# Side-chain chemistry of a minibinder against zinc D-Ala-D-Ala carboxypeptidase

The site on zinc D-Ala-D-Ala carboxypeptidase posed a problem of mixed chemistry: opposite charges lay among hydroxyl groups and aromatic rings, and a 64-residue minibinder had to accommodate them together. Nothing was tested at the bench; all structures and effects on binding were computed.

Target sequence: MLLTPNFHLEEFTRTATGLPNVPNREERAELQALAVRVLQPLRDSIGKPVYITSGFRSAAVNRAVGGVAASQHRSGQAADIQVEGMSSMALARRIVALQLPFDQLIEEFGEWVHVSHAPQPRRQQLTAVRRAGRTRYLHGLR

Starting binder: RELTEEEKFERFQKYLKELRKERPYAFNGEEVVGLLKKAFDAGDKEKLKKIYNIPKKFYEESKR

Backbone model:
Amino acid sequence: MLLTPNFHLEEFTRTATGLPNVPNREERAELQALAVRVLQPLRDSIGKPVYITSGFRSAAVNRAVGGVAASQHRSGQAADIQVEGMSSMALARRIVALQLPFDQLIEEFGEWVHVSHAPQPRRQQLTAVRRAGRTRYLHGLR
Amino acid sequence: RELTEEEKFERFQKYLKELRKERPYAFNGEEVVGLLKKAFDAGDKEKLKKIYNIPKKFYEESKR
């Protein structure tokens, strides 16, 4: 099912867990808003495929991957993304430079970008790092 | 002797780094890393093999 010119619903719902991962009507609407307002304009600007490594997570999928109960992936509001040939920091900074309407933007470990959309976006920017084997979130893109 | 959480994390990071040498984009994101971590800590080699092959397929499909 095509959500935008370059983003299919399947790219958000496929999962390596083998568990059911079917978004309801509201969750699909959130995915479409994320795709329309954030991901498609980003893809248009970059001119290269945006790879979604994690999108929507049902409660079962979220538990299986160790996600927090309040994760925006649970509601279809978030995606973890990469672009071949771009660093995750460059990708995150591109999203900011394009003034895209993100709720949360996290550069994760120098490895991928977590981006979300919500109706009233916080525009929160974080950098996830590892300290002594634990995740720490720093304010801003650092 | 049981490994500390820090020691488990360090061993997992070394494993993940090796996986990423051949496929730098297939093993990123909270879902894949989380699944790999759980299977790695459990010593579940069958699940690790399964998880290894699925993200490769997804990455190739995303190039459209």

Every mutation was in the binder, and each mutant was made from and compared with the best design so far, the incumbent. Mutations arrived in groups, so their individual effects could only be inferred.

## The central loop and helix 2

Tyr25Asn + Gly29Glu + Phe58Met + Glu61Tyr was flagged as probably binding far more loosely than the starting design. No reliable complex emerged. Tyr25 had rested against the target's Gln82 and Glu84, Phe58 against its Arg14 and Thr15, and Glu61 had paired with that arginine. Removing both rings and the salt bridge may have left too little support.

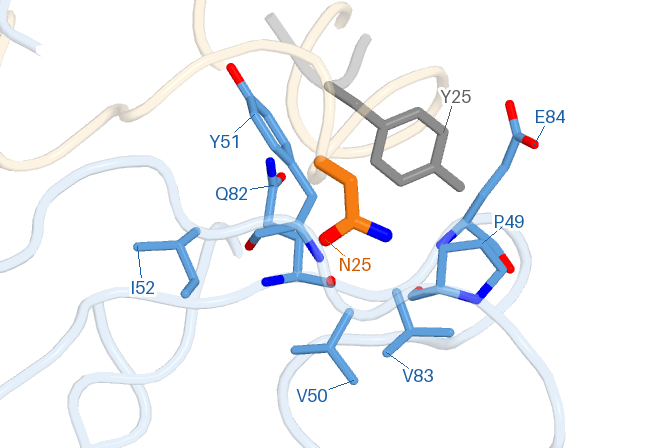
Tyr25Asn laid onto the earlier pose near target Tyr51, Gln82 and Glu84, with the old side chain gray, the new one orange and target residues blue. Only one of the repeated predictions is pictured each time, with dashes for its possible hydrogen bonds; only those that persist from model to model count as bonds in the text.

Following Phe9Glu + Glu22Lys + Glu30Ser + Gly34Leu, the complex was predicted to be more stable, and this mutant became the incumbent. Glu30 had formed a salt bridge with target Arg57 but sat close to the like-charged Asp80. Serine instead hydrogen-bonded to the target's Asp80 and Thr53 and touched its Trp112, plausibly relieving repulsion. Leu34 added nonpolar contact with target Val65, and Glu9 paired with target Arg130. Lys22 made no steady contact.

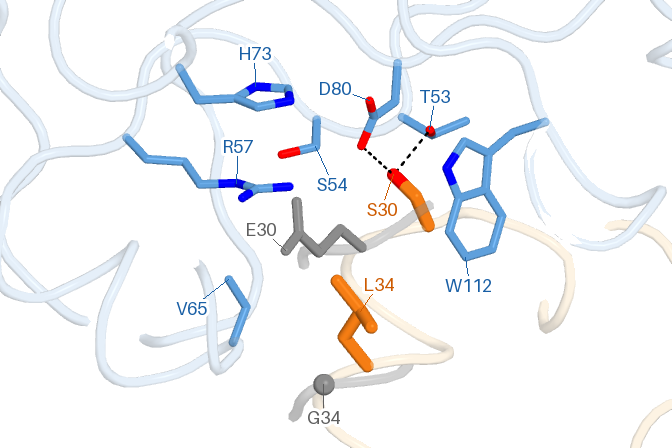
Glu30Ser and Gly34Leu among target Thr53, Arg57, Val65, Asp80 and Trp112.

With Glu6Lys + Arg20Lys + Ser30Gln + Arg64Gln, predicted affinity diminished sharply, and the binder found no dependable placement. The mutations replaced the serine beside target Asp80 and both arginines that paired with the target's acids, Arg20 with Glu111 and Arg64 with Glu11. Any of these could have mattered.

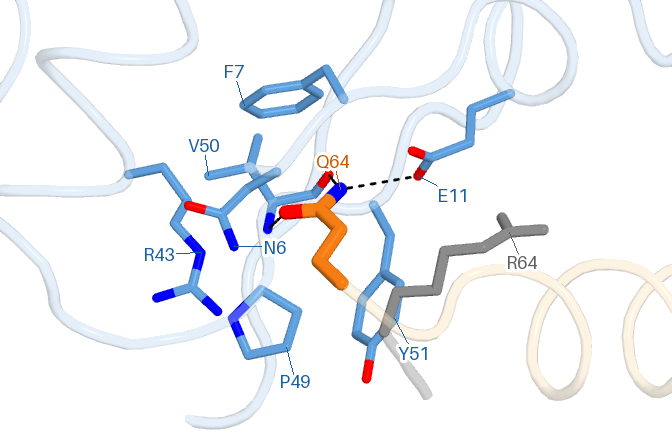
Arg64Gln near target Asn6, Glu11 and Arg43.

## The ends of the chain

In modelled binding, Glu5Pro + Ser62Glu + Lys63Tyr held the advantage over the incumbent and replaced it. Pro5 lay against target Gly133 and Arg134, which glutamate had only grazed. Position 62 moved its contact from target Tyr51 to Arg14, while Tyr63 took up Tyr51. Added contact at both ends of the chain was a plausible cause.

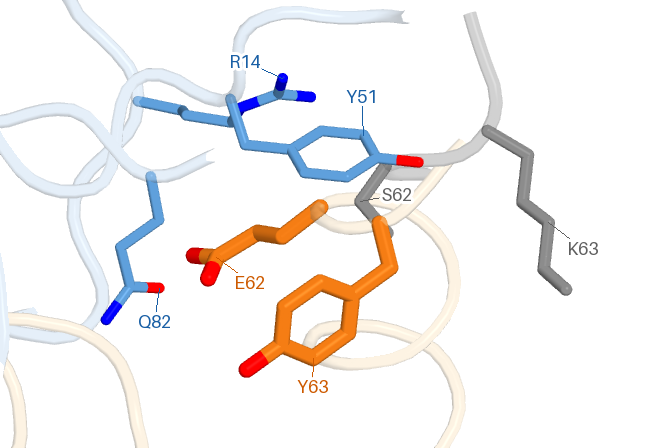
Ser62Glu and Lys63Tyr beside target Arg14, Tyr51 and Gln82.

The computed effect of Glu9Gln + Arg20Val + Glu62Ala on binding was severely detrimental, leaving no credible complex. Neutral residues at 9 and 20 could not keep the salt bridges to target Arg130 and Glu111, a likely cost. Glu62 had merely touched target Arg14.

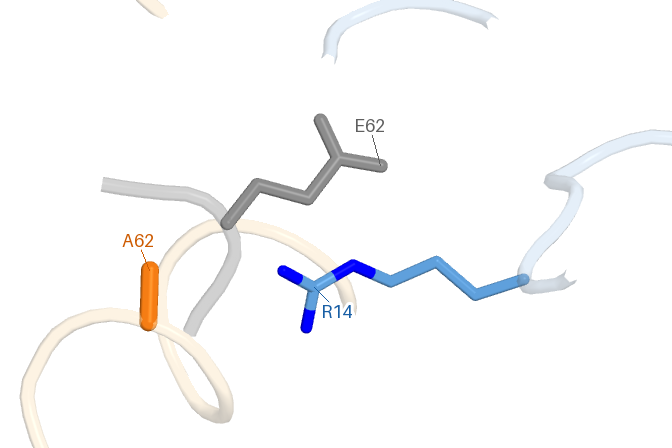
Glu62Ala laid onto the earlier pose beside target Arg14.

## Helix 2 beside target Val65 and Trp112

Glu31Val + Leu34Phe + Ile54Leu registered as probably far looser than the incumbent, and its placement was uncertain. Glu31 had hydrogen-bonded to target Thr15 and the backbone of Ala16, bonds a valine side chain cannot make. Leu34 had touched target Val65 and Trp112, and Ile54 had touched Ala16.

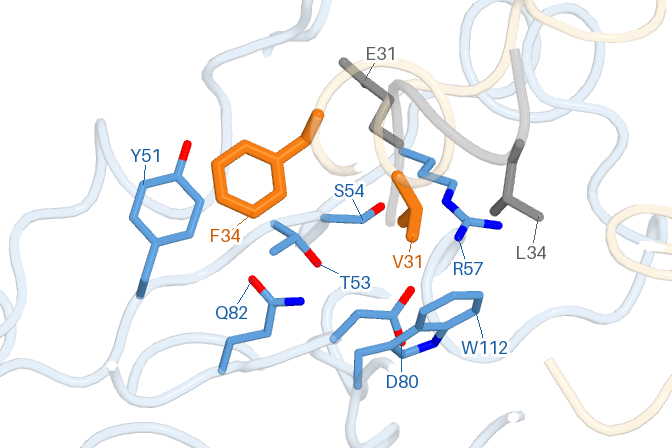
Glu31Val and Leu34Phe near target Thr53, Arg57, Asp80 and Trp112.

After Gly29Ser + Val33Ile + Glu62Ala, the modelled complex was much less stable. Ser29 gained a hydrogen bond to the backbone of target Thr53, but Ser30 lost its own backbone bond to that residue. Ile33 reached target Glu111 as well as Trp112, and Ala62 scarcely met target Arg14. Extra bulk may have unsettled the fit around Ser30.

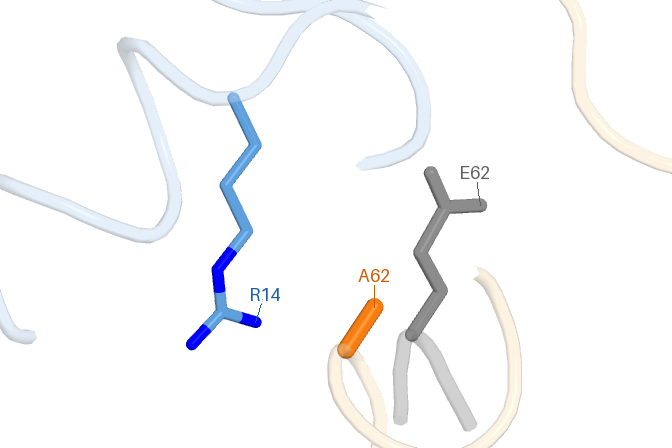
Glu62Ala beside target Arg14.

Predicted affinity diminished with Val33Leu + Leu34Phe + Glu62Asp + Tyr63Val, although Asp62 formed a salt bridge with target Arg14 and Val63 touched target Pro49 and Tyr51. Leu33 extended to target Glu111, and Phe34 kept leucine's partners. The larger residues may have displaced helix 2 slightly, since Leu35 left target Ala64 and Lys38 lost its bond to the backbone of target Arg63.

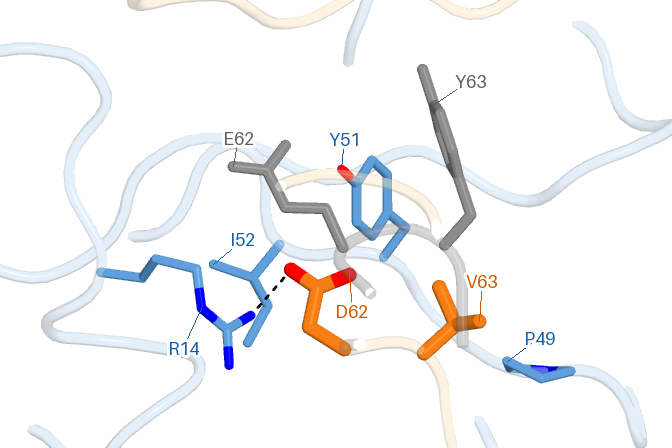
Tyr63Val and Glu62Asp near target Arg14, Pro49 and Tyr51, with the old binder laid onto the new pose.

## The C-terminal tail

Against the incumbent, Leu19Ile + Glu46Lys + Glu62Gly + Tyr63Lys had a large predicted advantage in binding and was carried forward. Positions 19 and 46 had no steady target contact before or after. Gly62 gave up the contact with target Arg14, and Lys63 stayed against target Tyr51. The gains lay elsewhere: Phe58 made a backbone hydrogen bond to target Arg14, and Arg64 made one to target Arg43 and touched His8. Glycine's flexibility may have let the tail settle, though no mutant isolated it.

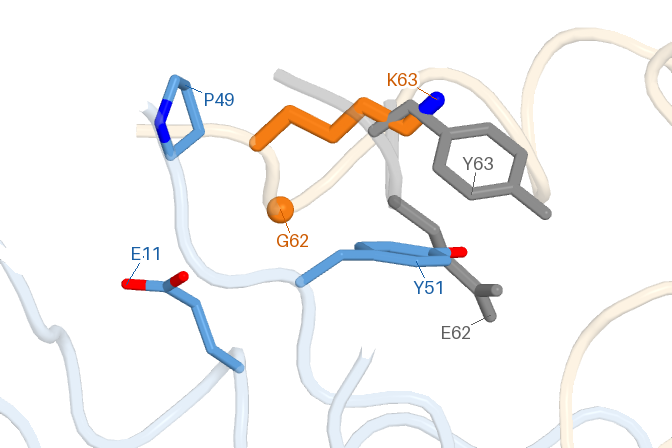
Tyr63Lys and Glu62Gly near target Glu11, Pro49 and Tyr51, with the old binder laid onto the new pose.

The predicted effect of Arg20Lys + Tyr59Glu + Glu61Arg + Arg64Lys on binding was strongly detrimental. Arg64 had hydrogen-bonded to the target's Asn6, His8 and Arg43 and paired with its Glu11; lysine kept none of this. Lys20 lost the bridge to target Glu111, Glu59 found no partner, and although Arg61 reached target Tyr51, Phe58 left target Arg14 and Thr15. Positive charge alone seemed insufficient to hold the tail.

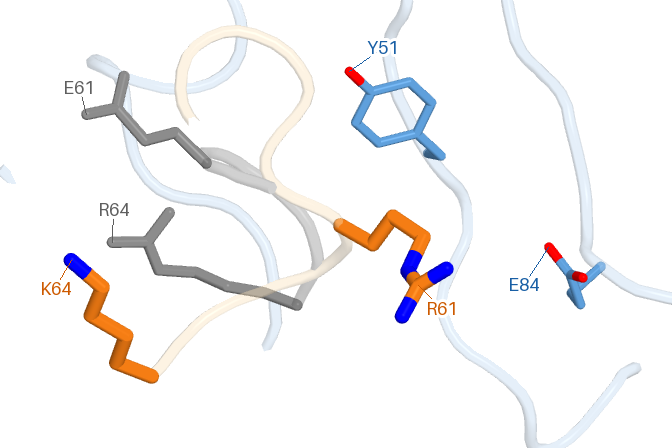
Arg64Lys and Glu61Arg with target Tyr51 and Glu84, the old binder laid onto the new pose.

## Either end of helix 2

Glu6Met + Gly29Arg + Lys38Met + Glu61Gln was marked as probably looser than the incumbent. Met6 still touched target Ala132, Arg29 leaned on target Thr53, and Gln61 hydrogen-bonded to target Arg14. Met38 traded lysine's bond to the backbone of target Arg63 for contact with Val65 and Gly66. Ser30 and Phe58 lost their backbone bonds, which the new contacts apparently did not repay.

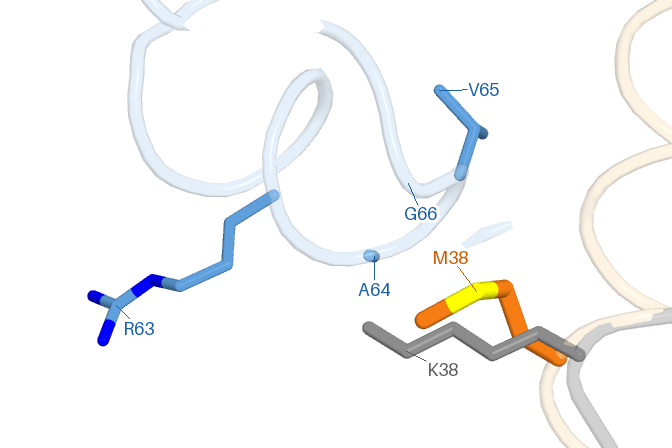
Lys38Met beside target Arg63, Ala64, Val65 and Gly66.

Following Arg20Lys + Gly29Tyr + Leu34Phe + Lys37Arg, the computed complex was far less stable. Lys20 kept the salt bridge this time, Phe34 kept leucine's contacts, and Tyr29 hydrogen-bonded to target Thr53 and Glu111 while touching Trp112. Arg37, however, brought positive charge against target Arg130, and helix 1 lost contacts with target Ala132 and Gly133. Repulsion or crowding could have been responsible.

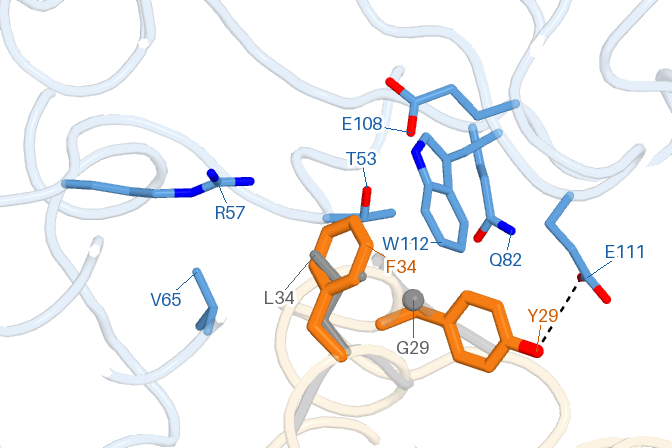
Leu34Phe and Gly29Tyr among target Thr53, Val65, Glu111 and Trp112.

## The polar start of helix 2

Modelled affinity fell steeply with Ser30Glu + Phe58Gln + Gly62Ser. Glutamate recovered the bridge to target Arg57, but again approached the negative Asp80 and forfeited the bonds to Thr53, probably a poor exchange. Gln58 hydrogen-bonded to target Tyr51 while abandoning Thr15 and Ala16. Ser62 touched the same tyrosine, and helix 1 lost several earlier contacts.

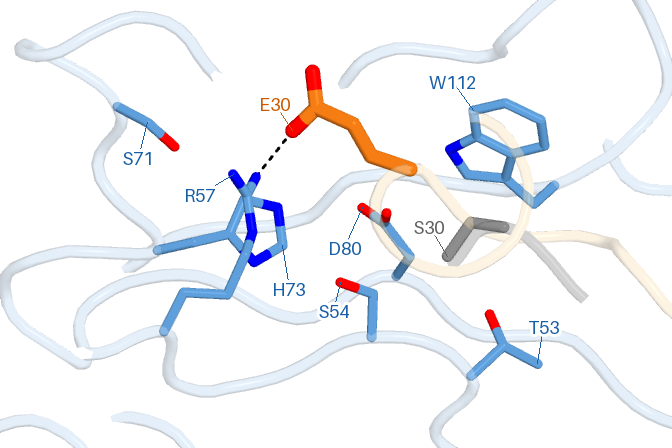
Ser30Glu among target Thr53, Arg57, Asp80 and Trp112.

Between Glu31Arg + Lys37Phe + Phe58His + Glu61Lys and the incumbent, predicted binding favored the incumbent by far; the mutant had no trustworthy placement. Arginine could not accept Glu31's hydrogen bond from the backbone of target Ala16, and histidine made the ring beside target Arg14 smaller and more polar. Lys37 and Glu61 had been peripheral, making them less obvious suspects.

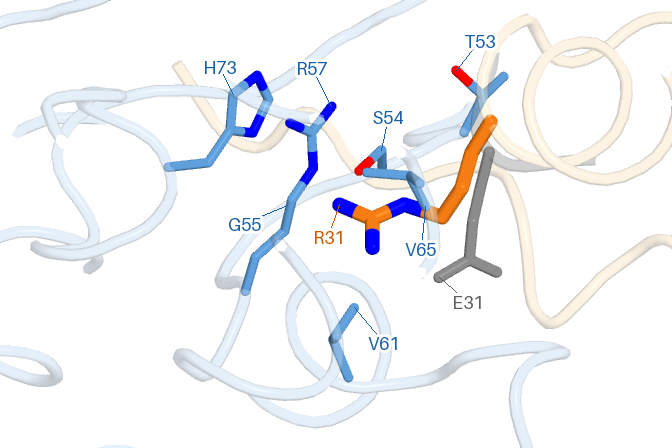
Glu31Arg laid onto the earlier pose near target Ser54, Arg57, Val61 and Val65.

The modelled effect of Glu6Tyr + Glu31Met + Tyr59Ser on binding was very detrimental. Met31 nestled against target Thr15, Ser54, Val61 and Val65 but lost glutamate's hydrogen bonds, suggesting that nonpolar contact was no substitute here. Tyr6 only brushed target Ala132, and position 59 remained marginal.

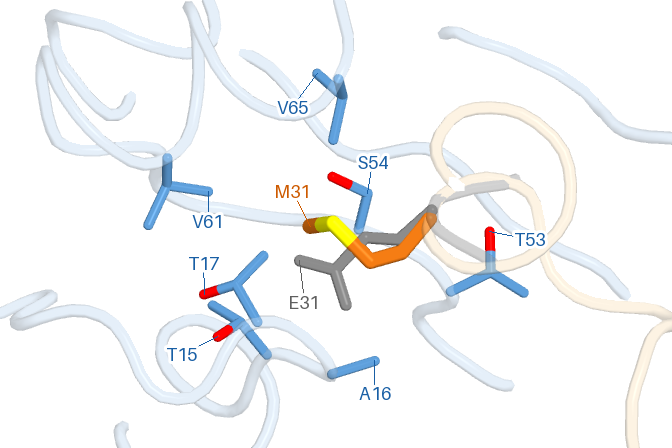
Glu31Met among target Thr15, Ala16, Ser54, Val61 and Val65.

Ser30Gln + Ile54Phe + Glu61Arg was flagged as probably much looser than the incumbent. Gln30 hydrogen-bonded to target Arg57 but lost serine's bonds to Thr53. Phe54 spread across target Arg14, Thr15 and Ala16, while Arg61 contributed little contact. The binder shifted and helix 1 lost contacts, perhaps because of the larger side chains at 30 and 54.

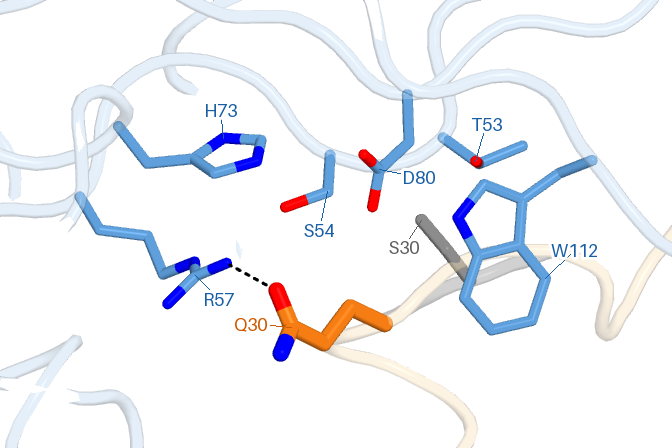
Ser30Gln among target Thr53, Arg57, Asp80 and Trp112.

## The assembled interface

The best design overall came from Leu19Ile + Glu46Lys + Glu62Gly + Tyr63Lys, which restored the original Lys63 and inherited Glu5Pro, Phe9Glu, Glu22Lys, Glu30Ser and Gly34Leu. It was predicted to bind far better than the starting design, with a confidently modelled interface.

Final binder: RELTPEEKEERFQKYLKEIRKKRPYAFNGSEVVLLLKKAFDAGDKKKLKKIYNIPKKFYEEGKR

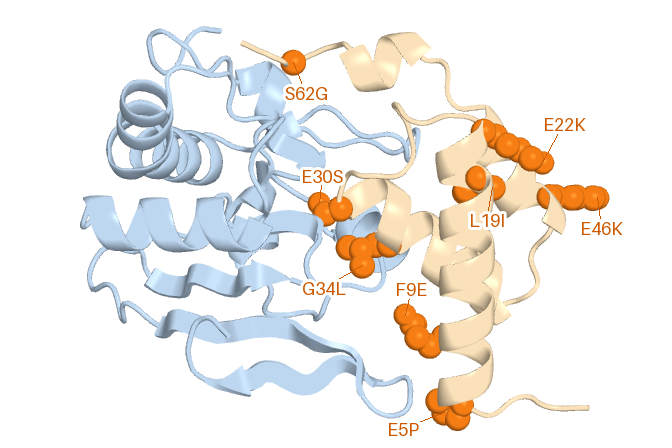
The final complex, with the target pale blue, the binder pale orange and side chains differing from the start shown as orange spheres.

At the center, the predictions favored a small hydroxyl at binder position 30 for target Thr53 and Asp80, and glutamate at 31 for target Thr15 and Ala16. Moderate aliphatic residues, Val33, Leu34 and Leu35, covered the target's Trp112, Val65 and Ala16, with Lys38 bonding to its Arg63 backbone.

Around this center, they favored complementary charges: Glu9 for target Arg130, Arg20 for target Glu111 and Arg64 for target Glu11. They also favored Pro5 against target Gly133 and Arg134, an aromatic Phe58 over target Arg14 to Ala16, and a tail with Gly62 and with Lys63 beside target Tyr51.

With the caveat that no mutation was tested alone, the predictions argued against replacing Gly29, enlarging positions 30, 33 or 34, removing Glu31's hydrogen bonds, exchanging either salt-bridging arginine for lysine, and bringing like charge against target Asp80 or Arg130.